# Designing a helical minibinder against a Gcp-like domain

A lone tryptophan sits among methionines, leucines and arginines on a largely helical patch of the target, a Gcp-like domain-containing protein from Verrucomicrobiota. The binder is a 65-residue helical miniprotein.

Target sequence: MQKTLVIDSSLGTTQVGLGFGMEGDCLTSETPTLESLFQLIDSLLQTHALSLDRLGAIVYCEGPGSTLGIRIACMAIRTWKMLFPTLKIYSYRNLECAWEAMGQPNATLYSPHNQNTLNRLQKIDGRFAWSVIEKATLAVNDSAYFVGPRNDLFSQYCPYSLQALMPFLQDSLMTEKQLCDIDAFVPLLS

Starting binder: DAERRRQLRSTLSEIIKIGRIDPELARRFLRLLREVAEEAGDDDMEEDVDEALERADDAIRRRRR

Predicted starting complex, target first:
């Protein structure tokens, strides 16, 4: 049975998972990705008596979020793709997966971008729309949810756990990546 | 192939930059990159990776003292 490694280092914690569908095993660390990524992957593979050369695919979160955390993951994945050229690489975006898992069709999701701005995700006419908005101009309604630490700007929060999100990583949310395309997604202020 | 070699060079450059901040992480990436260079038969890359490994090892020693 082919195994898939999932890496999400985008939103303040490092999370790794093995498997798709109804069941998968996940590990999480609050330690920065710089220190924890390889430790978590090694531990997860060892628990399942697997090695990287036996994986069929790697799925990673391209963001938006922690630029350093995502770039560390991308460097590891590029190197593994060079070692194992038949390995399939896919990416997803964090808030799109969270939106699907939440099941609230009118939800607008927000996450940290920098000190003064937020990433915003809406689904409009069946398509995801990304923007970066200023905190100073934020107008929050009953359909606004924050993915991140509690703060004074939001009253509603969406949890972000890879264990809970993995069943929602479907083909429609994923993009296949070639070696030269393995990178982070950074939305632009329009 | 040529694309793989170009990506190998670009990756080495990025790892060297990381090594100025975290030489232990750089060393781990460099060990992986050396395996890629060996498989590709790229002797020049192997030599450059070995030099970068020496610099990372030296930096690790200095930080732990």
């Amino acid at each position: 049975m082919q195994k898939t490694l999932v890496i999400d280092s985008s939103l303040g914690t490092t999370q790794v998972g093995l498997g798709f569908g109804m069941e998968g095993d996940c590990l999480t660390s609050e330690t920065p990705t710089l220190e924890s990524l390889f430790q978590l992957i090694d531990s997860l593979l060892q628990t399942h008596a697997l090695s990287l050369d036996r994986l069929g695919a790697i799925v990673y979160c391209e963001g938006p979020g922690s630029t350093l955390g995502i770039r560390i993951a991308c460097m590891a994945i590029r190197t593994w793709k060079m070692l194992f050229p038949t390995l399939k690489i896919y990416s997803y975006r964090n808030l799109e997966c969270a939106w699907e898992a939440m099941g609230q069709p009118n939800a607008t999701l927000y996450s940290p971008h920098n000190q003064n701005t937020l990433n915003r995700l809406q689904k409009i006419d069946g398509r995801f729309a990304w923007s970066v908005i200023e905190k100073a101009t934020l107008a929050v309604n009953d359909s606004a949810y924050f993915v991140g630490p509690r703060n004074d700007l939001f009253s509603q929060y969406c949890p972000y756990s890879l264990q809970a999100l993995m069943p929602f990583l479907q083909d429609s949310l994923m993009t296949e990546k070639q070696l030269c395309d393995i990178d982070a997604f950074v939305p632009l202020l329009s | 192939d040529a694309e793989r070699r170009r990506q190998l060079r670009s990756t080495l450059s990025e790892i060297i930059k990381i090594g100025r901040i975290d030489p232990e992480l750089a060393r781990r990436f460099l060990r992986l990159l050396r395996e890629v260079a060996e498989e590709a038969g790229d002797d020049d890359m192997e030599e450059d990776v070995d030099e970068a490994l020496e610099r990372a090892d030296d930096a690790i020693r200095r930080r732990r003292r």

Every structure and outcome here is computed, and no binding has been tested in the laboratory. Each design is compared with the baseline, the best design so far. The first baseline is the starting binder, which the modelling cannot place on the target with confidence.

## R4L, E14V and L32F

Is the variant with R4L, E14V and L32F predicted to hold the target more tightly? Seemingly not; its grip loosens. Two charged residues on the binder's first helix turn hydrophobic, and a leucine on the second turns aromatic. With no reliable pose before or after, contacts cannot explain the decline. The changes are dropped.

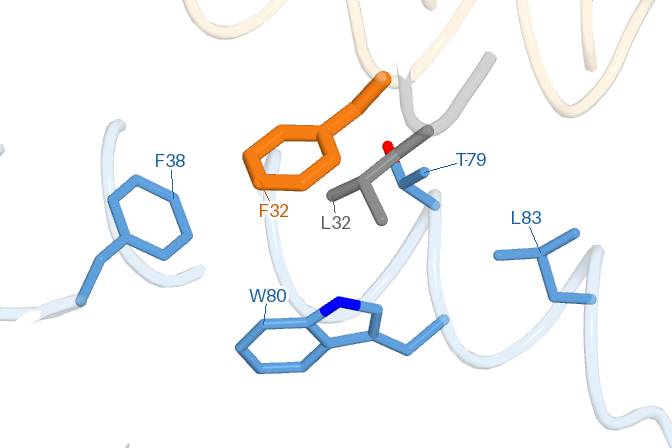
Binder L32F with target F38, T79, W80 and L83, showing the old side chain in gray, the new one in orange and target residues in blue, as in all the close-ups. Throughout, dashed lines are the polar contacts of just the one model drawn; the text follows the consensus of the predictions, so the two can differ.

## E35L

Does E35L make the binder bind better? No, predicted binding stays about the same. The new leucine on the second helix rests against target L83, a sensible hydrophobic pairing, but that alone appears insufficient. The baseline stays.

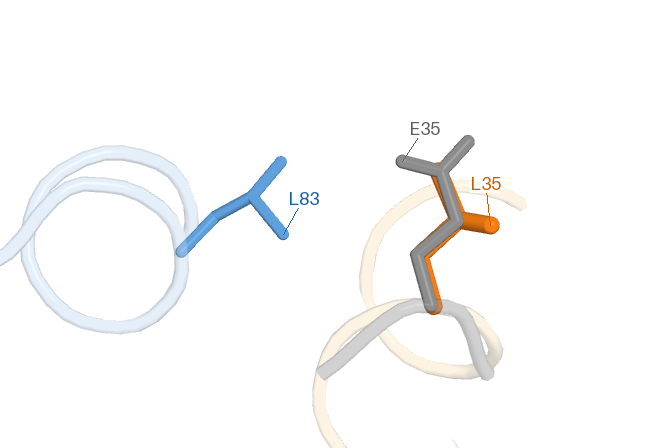
Binder E35L with target L83.

## E14V, L25H and L32N

What happens when the binder carries E14V, L25H and L32N? Predicted binding deteriorates. The first helix loses a charge, and two leucines on the second become polar. The binder again has no dependable placement, so the cause is unclear, and nothing is kept.

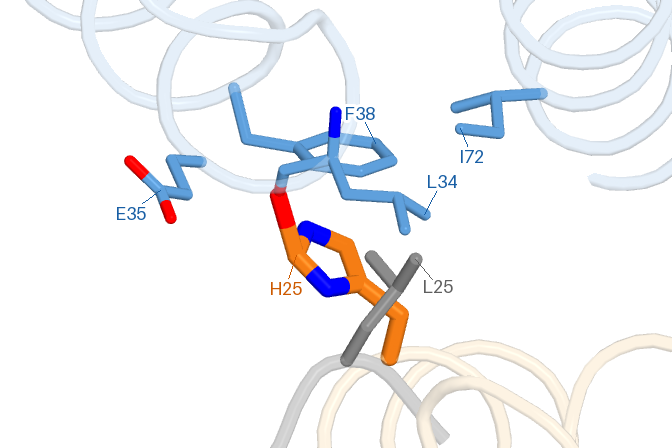
Binder L25H with target L34, E35, F38 and I72.

## L8M and D48R

Does the variant with L8M and D48R gain or lose affinity? Neither; computed affinity is essentially unchanged. One change puts a more flexible hydrophobic side chain on the first helix, and the other reverses a charge on the third. The pose remains uncertain, and the starting binder remains the baseline.

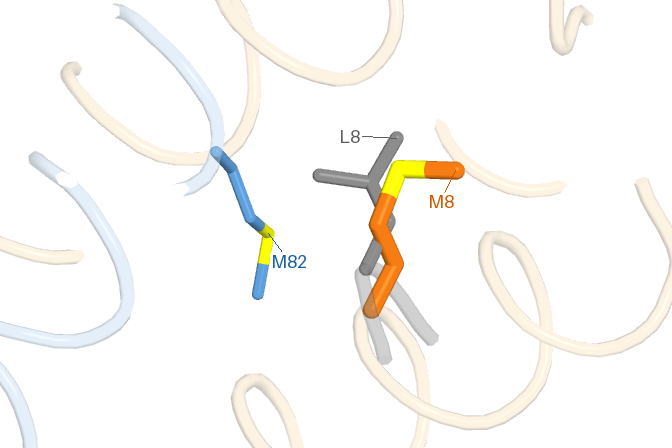
Binder L8M with target M82.

## Q7V, R28H and E35L

Do Q7V, R28H and E35L give a tighter hold? Seemingly yes; the modelled grip is far stronger, and the binder now has a credible pose. On its first helix, V7 nestles against target R78, L179 and C180. On its second, L35 meets target L83, while H28 has no consistent partner.

E35L did little alone, so the gain presumably needs at least one of the other changes. Valine is a plausible contributor, since it offers a compact nonpolar surface to a leucine and a cysteine. All three changes enter the baseline.

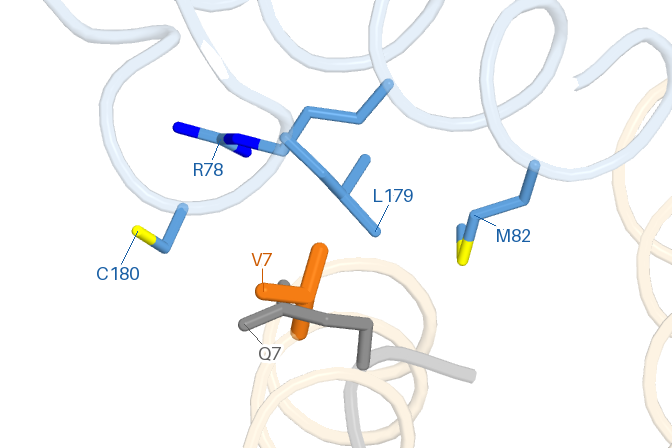
Binder Q7V with target R78, M82, L179 and C180.

## K17R, L25V and L35P

Do K17R, L25V and L35P improve binding? No, the binder is predicted to bind worse. Binder K17 lay near the like-charged target R71, whereas R17 has no lasting contact. Position 25 shifts from target F38 to L34, and P35 only grazes target L83.

Binder E14 gains a salt bridge to target R78 and binder H28 reaches target F38, but binder T11, I15 and I21 lose their packing on target M82, M75 and L34, respectively. Proline may disturb the second helix, though its effect is not isolated. The baseline stays.

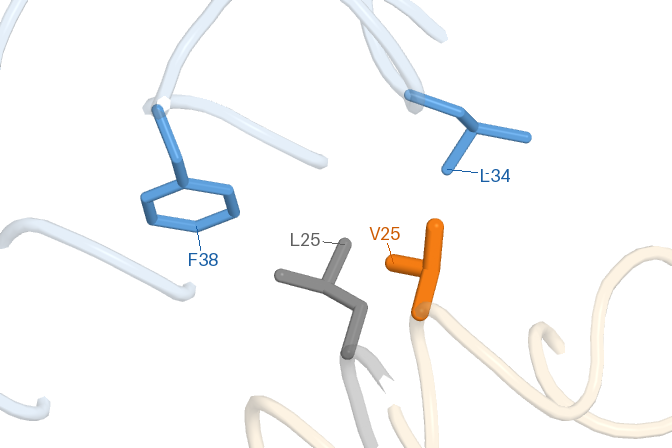
Binder L25V with target L34 and F38.

## I18M and L33A

What becomes of binding with I18M and L33A? It deteriorates sharply in the prediction, and no trustworthy pose survives. In the baseline, binder I18 leans on target M75, and binder L33 brushes target T79 and M82. A floppier methionine might fit poorly, or alanine might leave a gap beneath the second helix. Both are discarded.

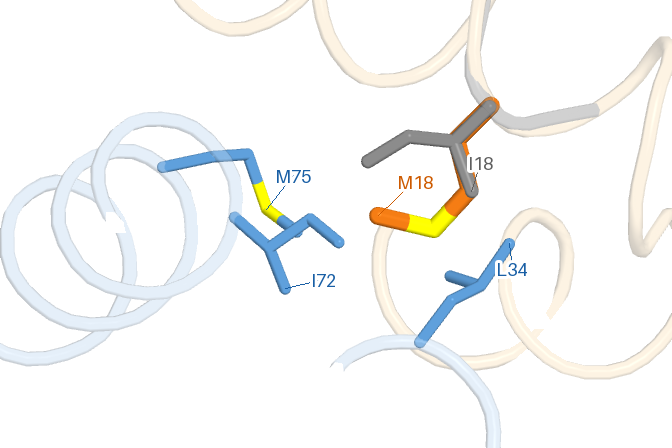
Binder I18M overlaid on the baseline's pose, with target L34, I72 and M75.

## T11L and F29W

Is affinity gained or lost with T11L and F29W? Much of the predicted affinity is lost, along with a reliable pose. Binder T11 had touched target M82, and binder F29 had been surrounded by target F38, M75, A76, T79 and W80. Both replacements are larger, so crowding is a reasonable guess, but either could be responsible. Neither is kept.

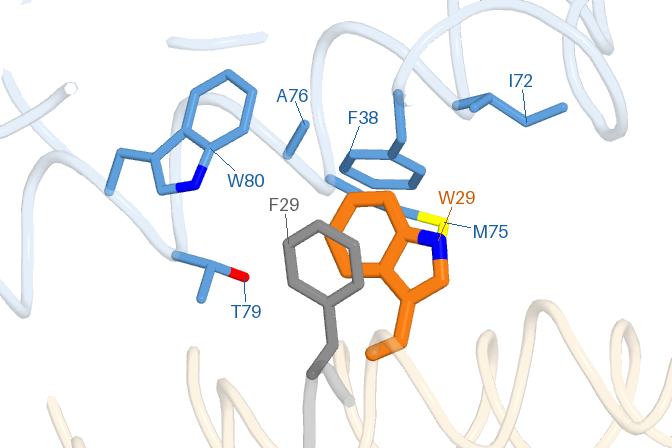
Binder F29W with target F38, I72, M75, A76, T79 and W80.

## E14R, I15Y and V36A

Does the variant with E14R, I15Y and V36A grip more tightly? Seemingly not; its modelled hold is far looser and its placement uncertain. Binder E14 had formed a salt bridge with target R71 and, like binder I15, lain against target M75. Binder V36 had covered target M82 and L83.

Arginine would face a like charge, tyrosine adds bulk and alanine removes hydrophobic surface. Any of these could hurt, and the baseline stands.

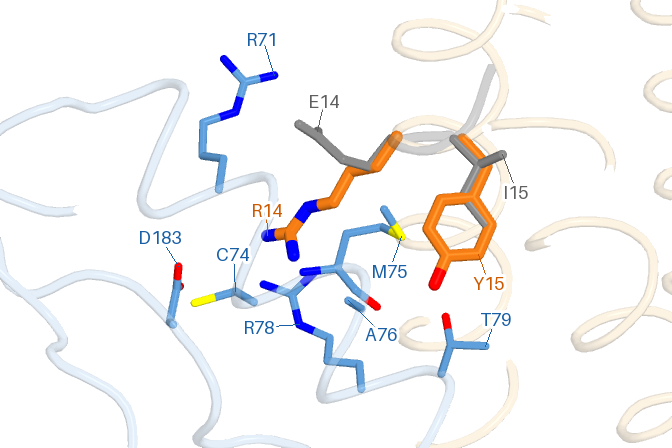
Binder E14R and I15Y overlaid on the baseline's pose, with target residues including R71, M75, R78 and T79.

## V7Q

Does V7Q help the binder bind? No, predicted binding is far worse. Restoring glutamine removes the valine that sat against target R78, L179 and C180, and the pose becomes unreliable again. This lone change shows that the baseline depends on V7, probably because a longer, polar side chain suits this largely nonpolar spot poorly. Valine stays.

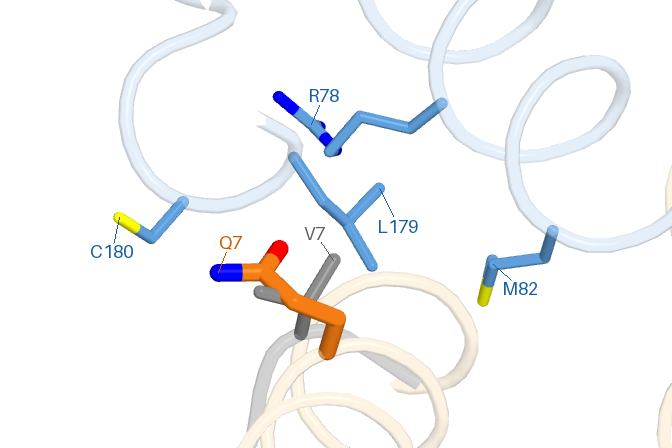
Binder V7Q with target R78, M82, L179 and C180.

## L8F and V36M

How does binding respond to L8F and V36M? It is expected to deteriorate greatly. Binder L8 had rested on target M82, but F8 finds no stable contact. Binder M36 keeps target M82 and L83 and also reaches T79.

Meanwhile, binder R4 loses its hydrogen bond to the backbone of target M82, binder T11 leaves that methionine, and binder V7 leaves target R78. Extra bulk around target M82 may be prying the first helix away. The changes are dropped.

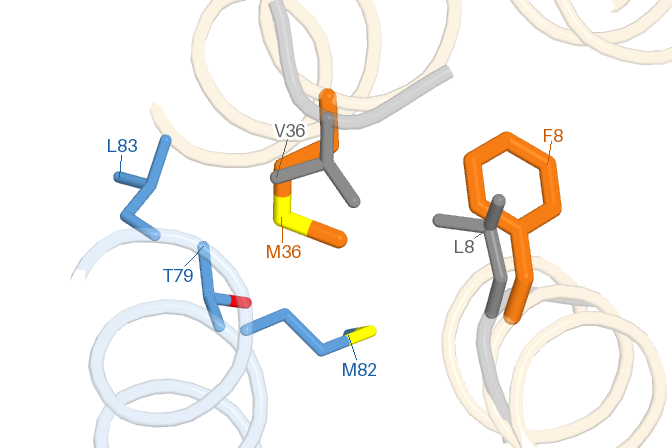
Binder V36M and L8F with target T79, M82 and L83.

## V7L, L32W and L33T

Do V7L, L32W and L33T raise or lower affinity? They lower computed affinity steeply and leave no convincing pose. Binder V7 had fitted against target R78, L179 and C180, while binder L32 lay on target T79 and L33 skimmed T79 and M82. The larger residues at 7 and 32 may not fit, and threonine is less favorable in a helix than leucine. The effects cannot be separated, and the baseline holds.

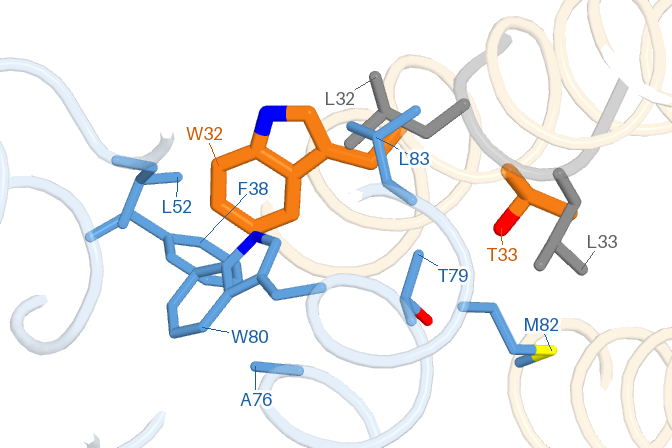
Binder L32W and L33T with target residues including F38, T79, W80, M82 and L83.

## L32Q

Does the L32Q variant hold on more tightly? Seemingly yes; its predicted grip improves. The binder's leucine had simply lain against target T79. Glutamine instead hydrogen-bonds to target W80 and rests on L83. Its amide can pair with a polar group while its stem still covers nonpolar surface, which likely explains the gain. Q32 joins the baseline.

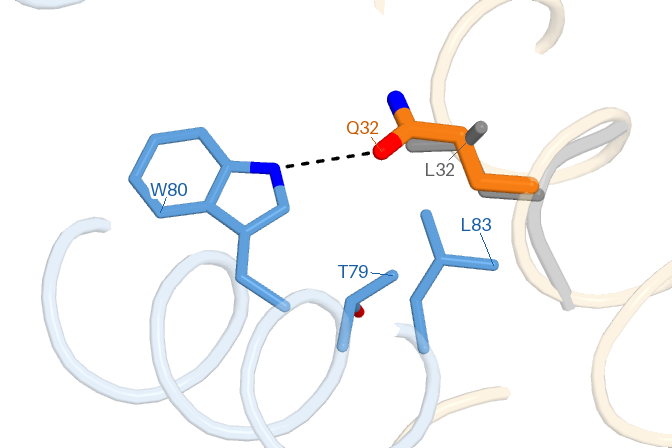
Binder L32Q with target T79, W80 and L83.

## K17F and F29R

Do K17F and F29R make a stronger binder? No, binding is computed to be far worse. Binder F17 removes the like-charge pairing with target R71 but hardly reaches that residue. Binder R29 keeps target F38 and M75 while losing A76, T79 and W80, and binder Q32 slips off target L83. Placing a charge in this hydrophobic hollow is the likeliest cost, although K17F may share the blame. Neither change is kept.

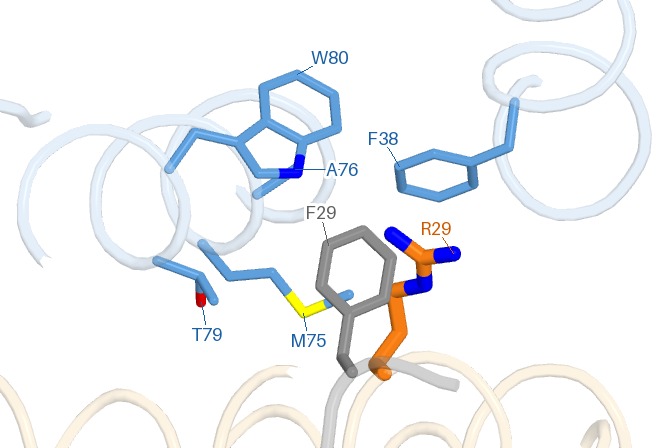
Binder F29R with target F38, M75, A76, T79 and W80.

## T11Q

What does T11Q do to binding? Predicted binding deteriorates badly. Binder position 11 leaves target M82, lies against M75, and forms hydrogen bonds to the M75 backbone and to T79. Binder H28 gains target F38, and binder K17 moves away from target R71.

However, binder V7 loses target C180 and binder I21 loses target L34. The longer side chain may shift the first helix, costing more than the new hydrogen bonds repay. Threonine stays.

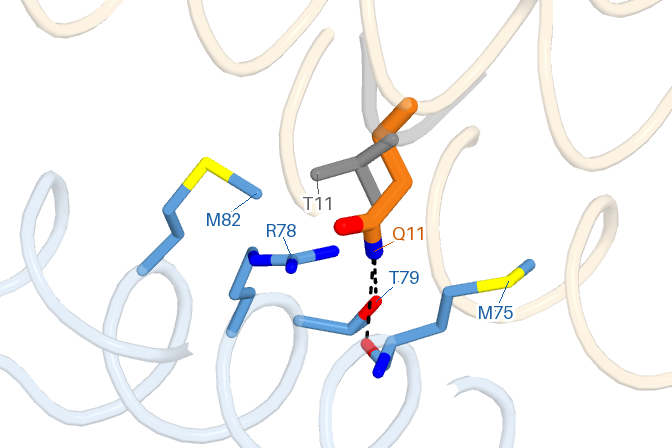
Binder T11Q with target M75, R78, T79 and M82.

## F29L

Does the F29L variant gain or lose affinity? It gains predicted affinity. Binder L29 keeps target F38 and A76 but gives up M75, T79 and W80, and binder Q32 leaves target L83.

Along the binder's first helix, T11 now meets target M75, I18 meets target I72, and I21 moves from target L34 to L68. Binder K17 no longer crowds the like charge of target R71. A smaller residue that is still hydrophobic apparently lets that helix settle better. L29 enters the baseline.

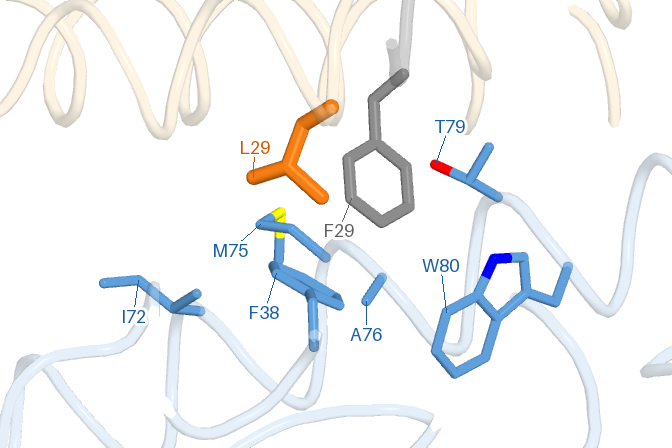
Binder F29L with target F38, I72, M75, A76, T79 and W80.

## E24K and L25V

Is the hold tighter with E24K and L25V? Seemingly yes; the modelled grip strengthens. Binder E24 had no regular partner, whereas K24 just reaches target E35, so the charges are complementary but the contact is faint. Binder V25 keeps target L34 and I72 and trades F38 for E35, while binder L29 regains target M75.

L25V was also part of an earlier, weaker design with different companions, and neither change is tried alone, so credit goes to the pair. Both are carried forward.

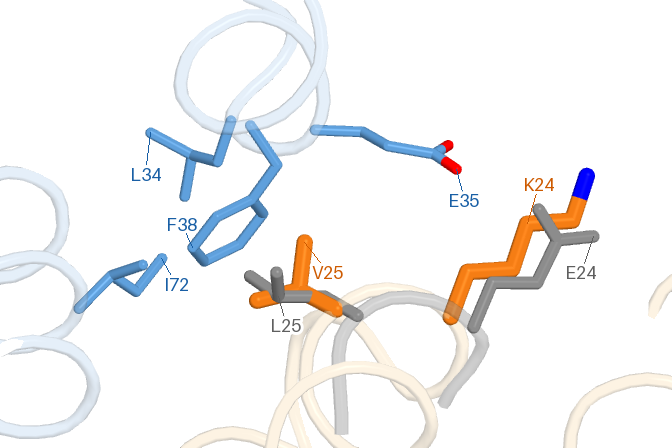
Binder L25V and E24K with target L34, E35, F38 and I72.

## I21V and L33E

Do I21V and L33E lead to better binding? No, the binder is expected to bind worse. Binder V21 still touches target L68, and binder E33 keeps its contact with target T79 and adds a hydrogen bond to it. The contacts do not explain the decline, though partly burying a carboxylate or trimming the isoleucine could be costly. The baseline stays.

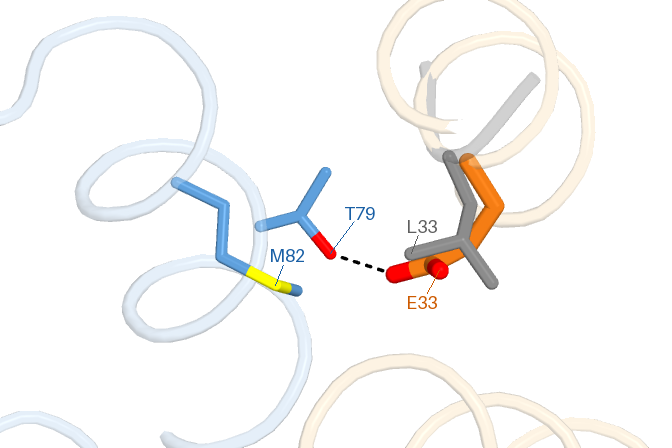
Binder L33E with target T79 and M82.

## What this target wants

The best design overall carries Q7V, E24K, L25V, R28H, F29L, L32Q and E35L. It has a confidently modelled interface and is predicted to bind far better than the start.

Final binder: DAERRRVLRSTLSEIIKIGRIDPKVARHLLRQLRLVAEEAGDDDMEEDVDEALERADDAIRRRRR

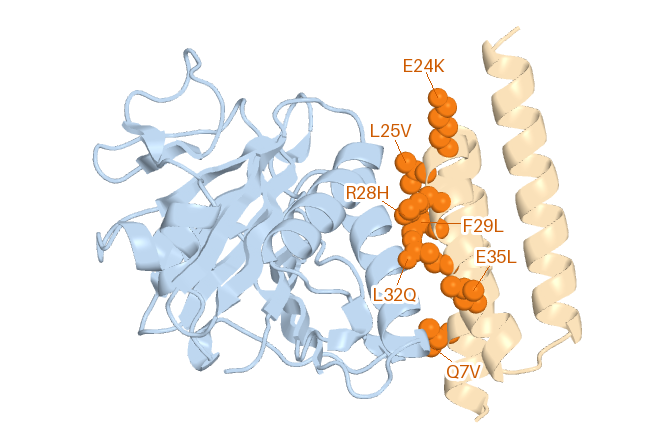
The final complex, with the target pale blue, the binder pale orange and side chains that differ from the start as orange spheres.

The predictions favor two binder helices that present modestly sized, mostly hydrophobic side chains. On the first, the clearest preference is for valine over glutamine at position 7, against target M82, L179 and C180. Binder L8 also covers target M82, whose backbone takes a hydrogen bond from binder R4. A small T11 and a nonpolar I15 lie on target M75, binder I18 and I21 meet target I72 and L68, and an acidic E14 pairs with target R71.

On the second helix, the predictions favor leucine at 29, against target F38, M75 and A76, and glutamine at 32, hydrogen-bonded to target W80. Binder K24 and V25 do well together near target E35. Binder H28 rests on target F38, binder L33 on target T79, and binder V36 on target M82 and L83.

Glutamine at binder position 7 or 11 is best avoided. More tentatively, since these came in combinations, so are aromatic residues at 8 and 15, tryptophan at 29 or 32, a positive charge at 14 or 29, an acid at 33 and proline at 35. In these models, extra bulk or an extra hydrogen bond seems to matter less than letting both helices sit well against the target.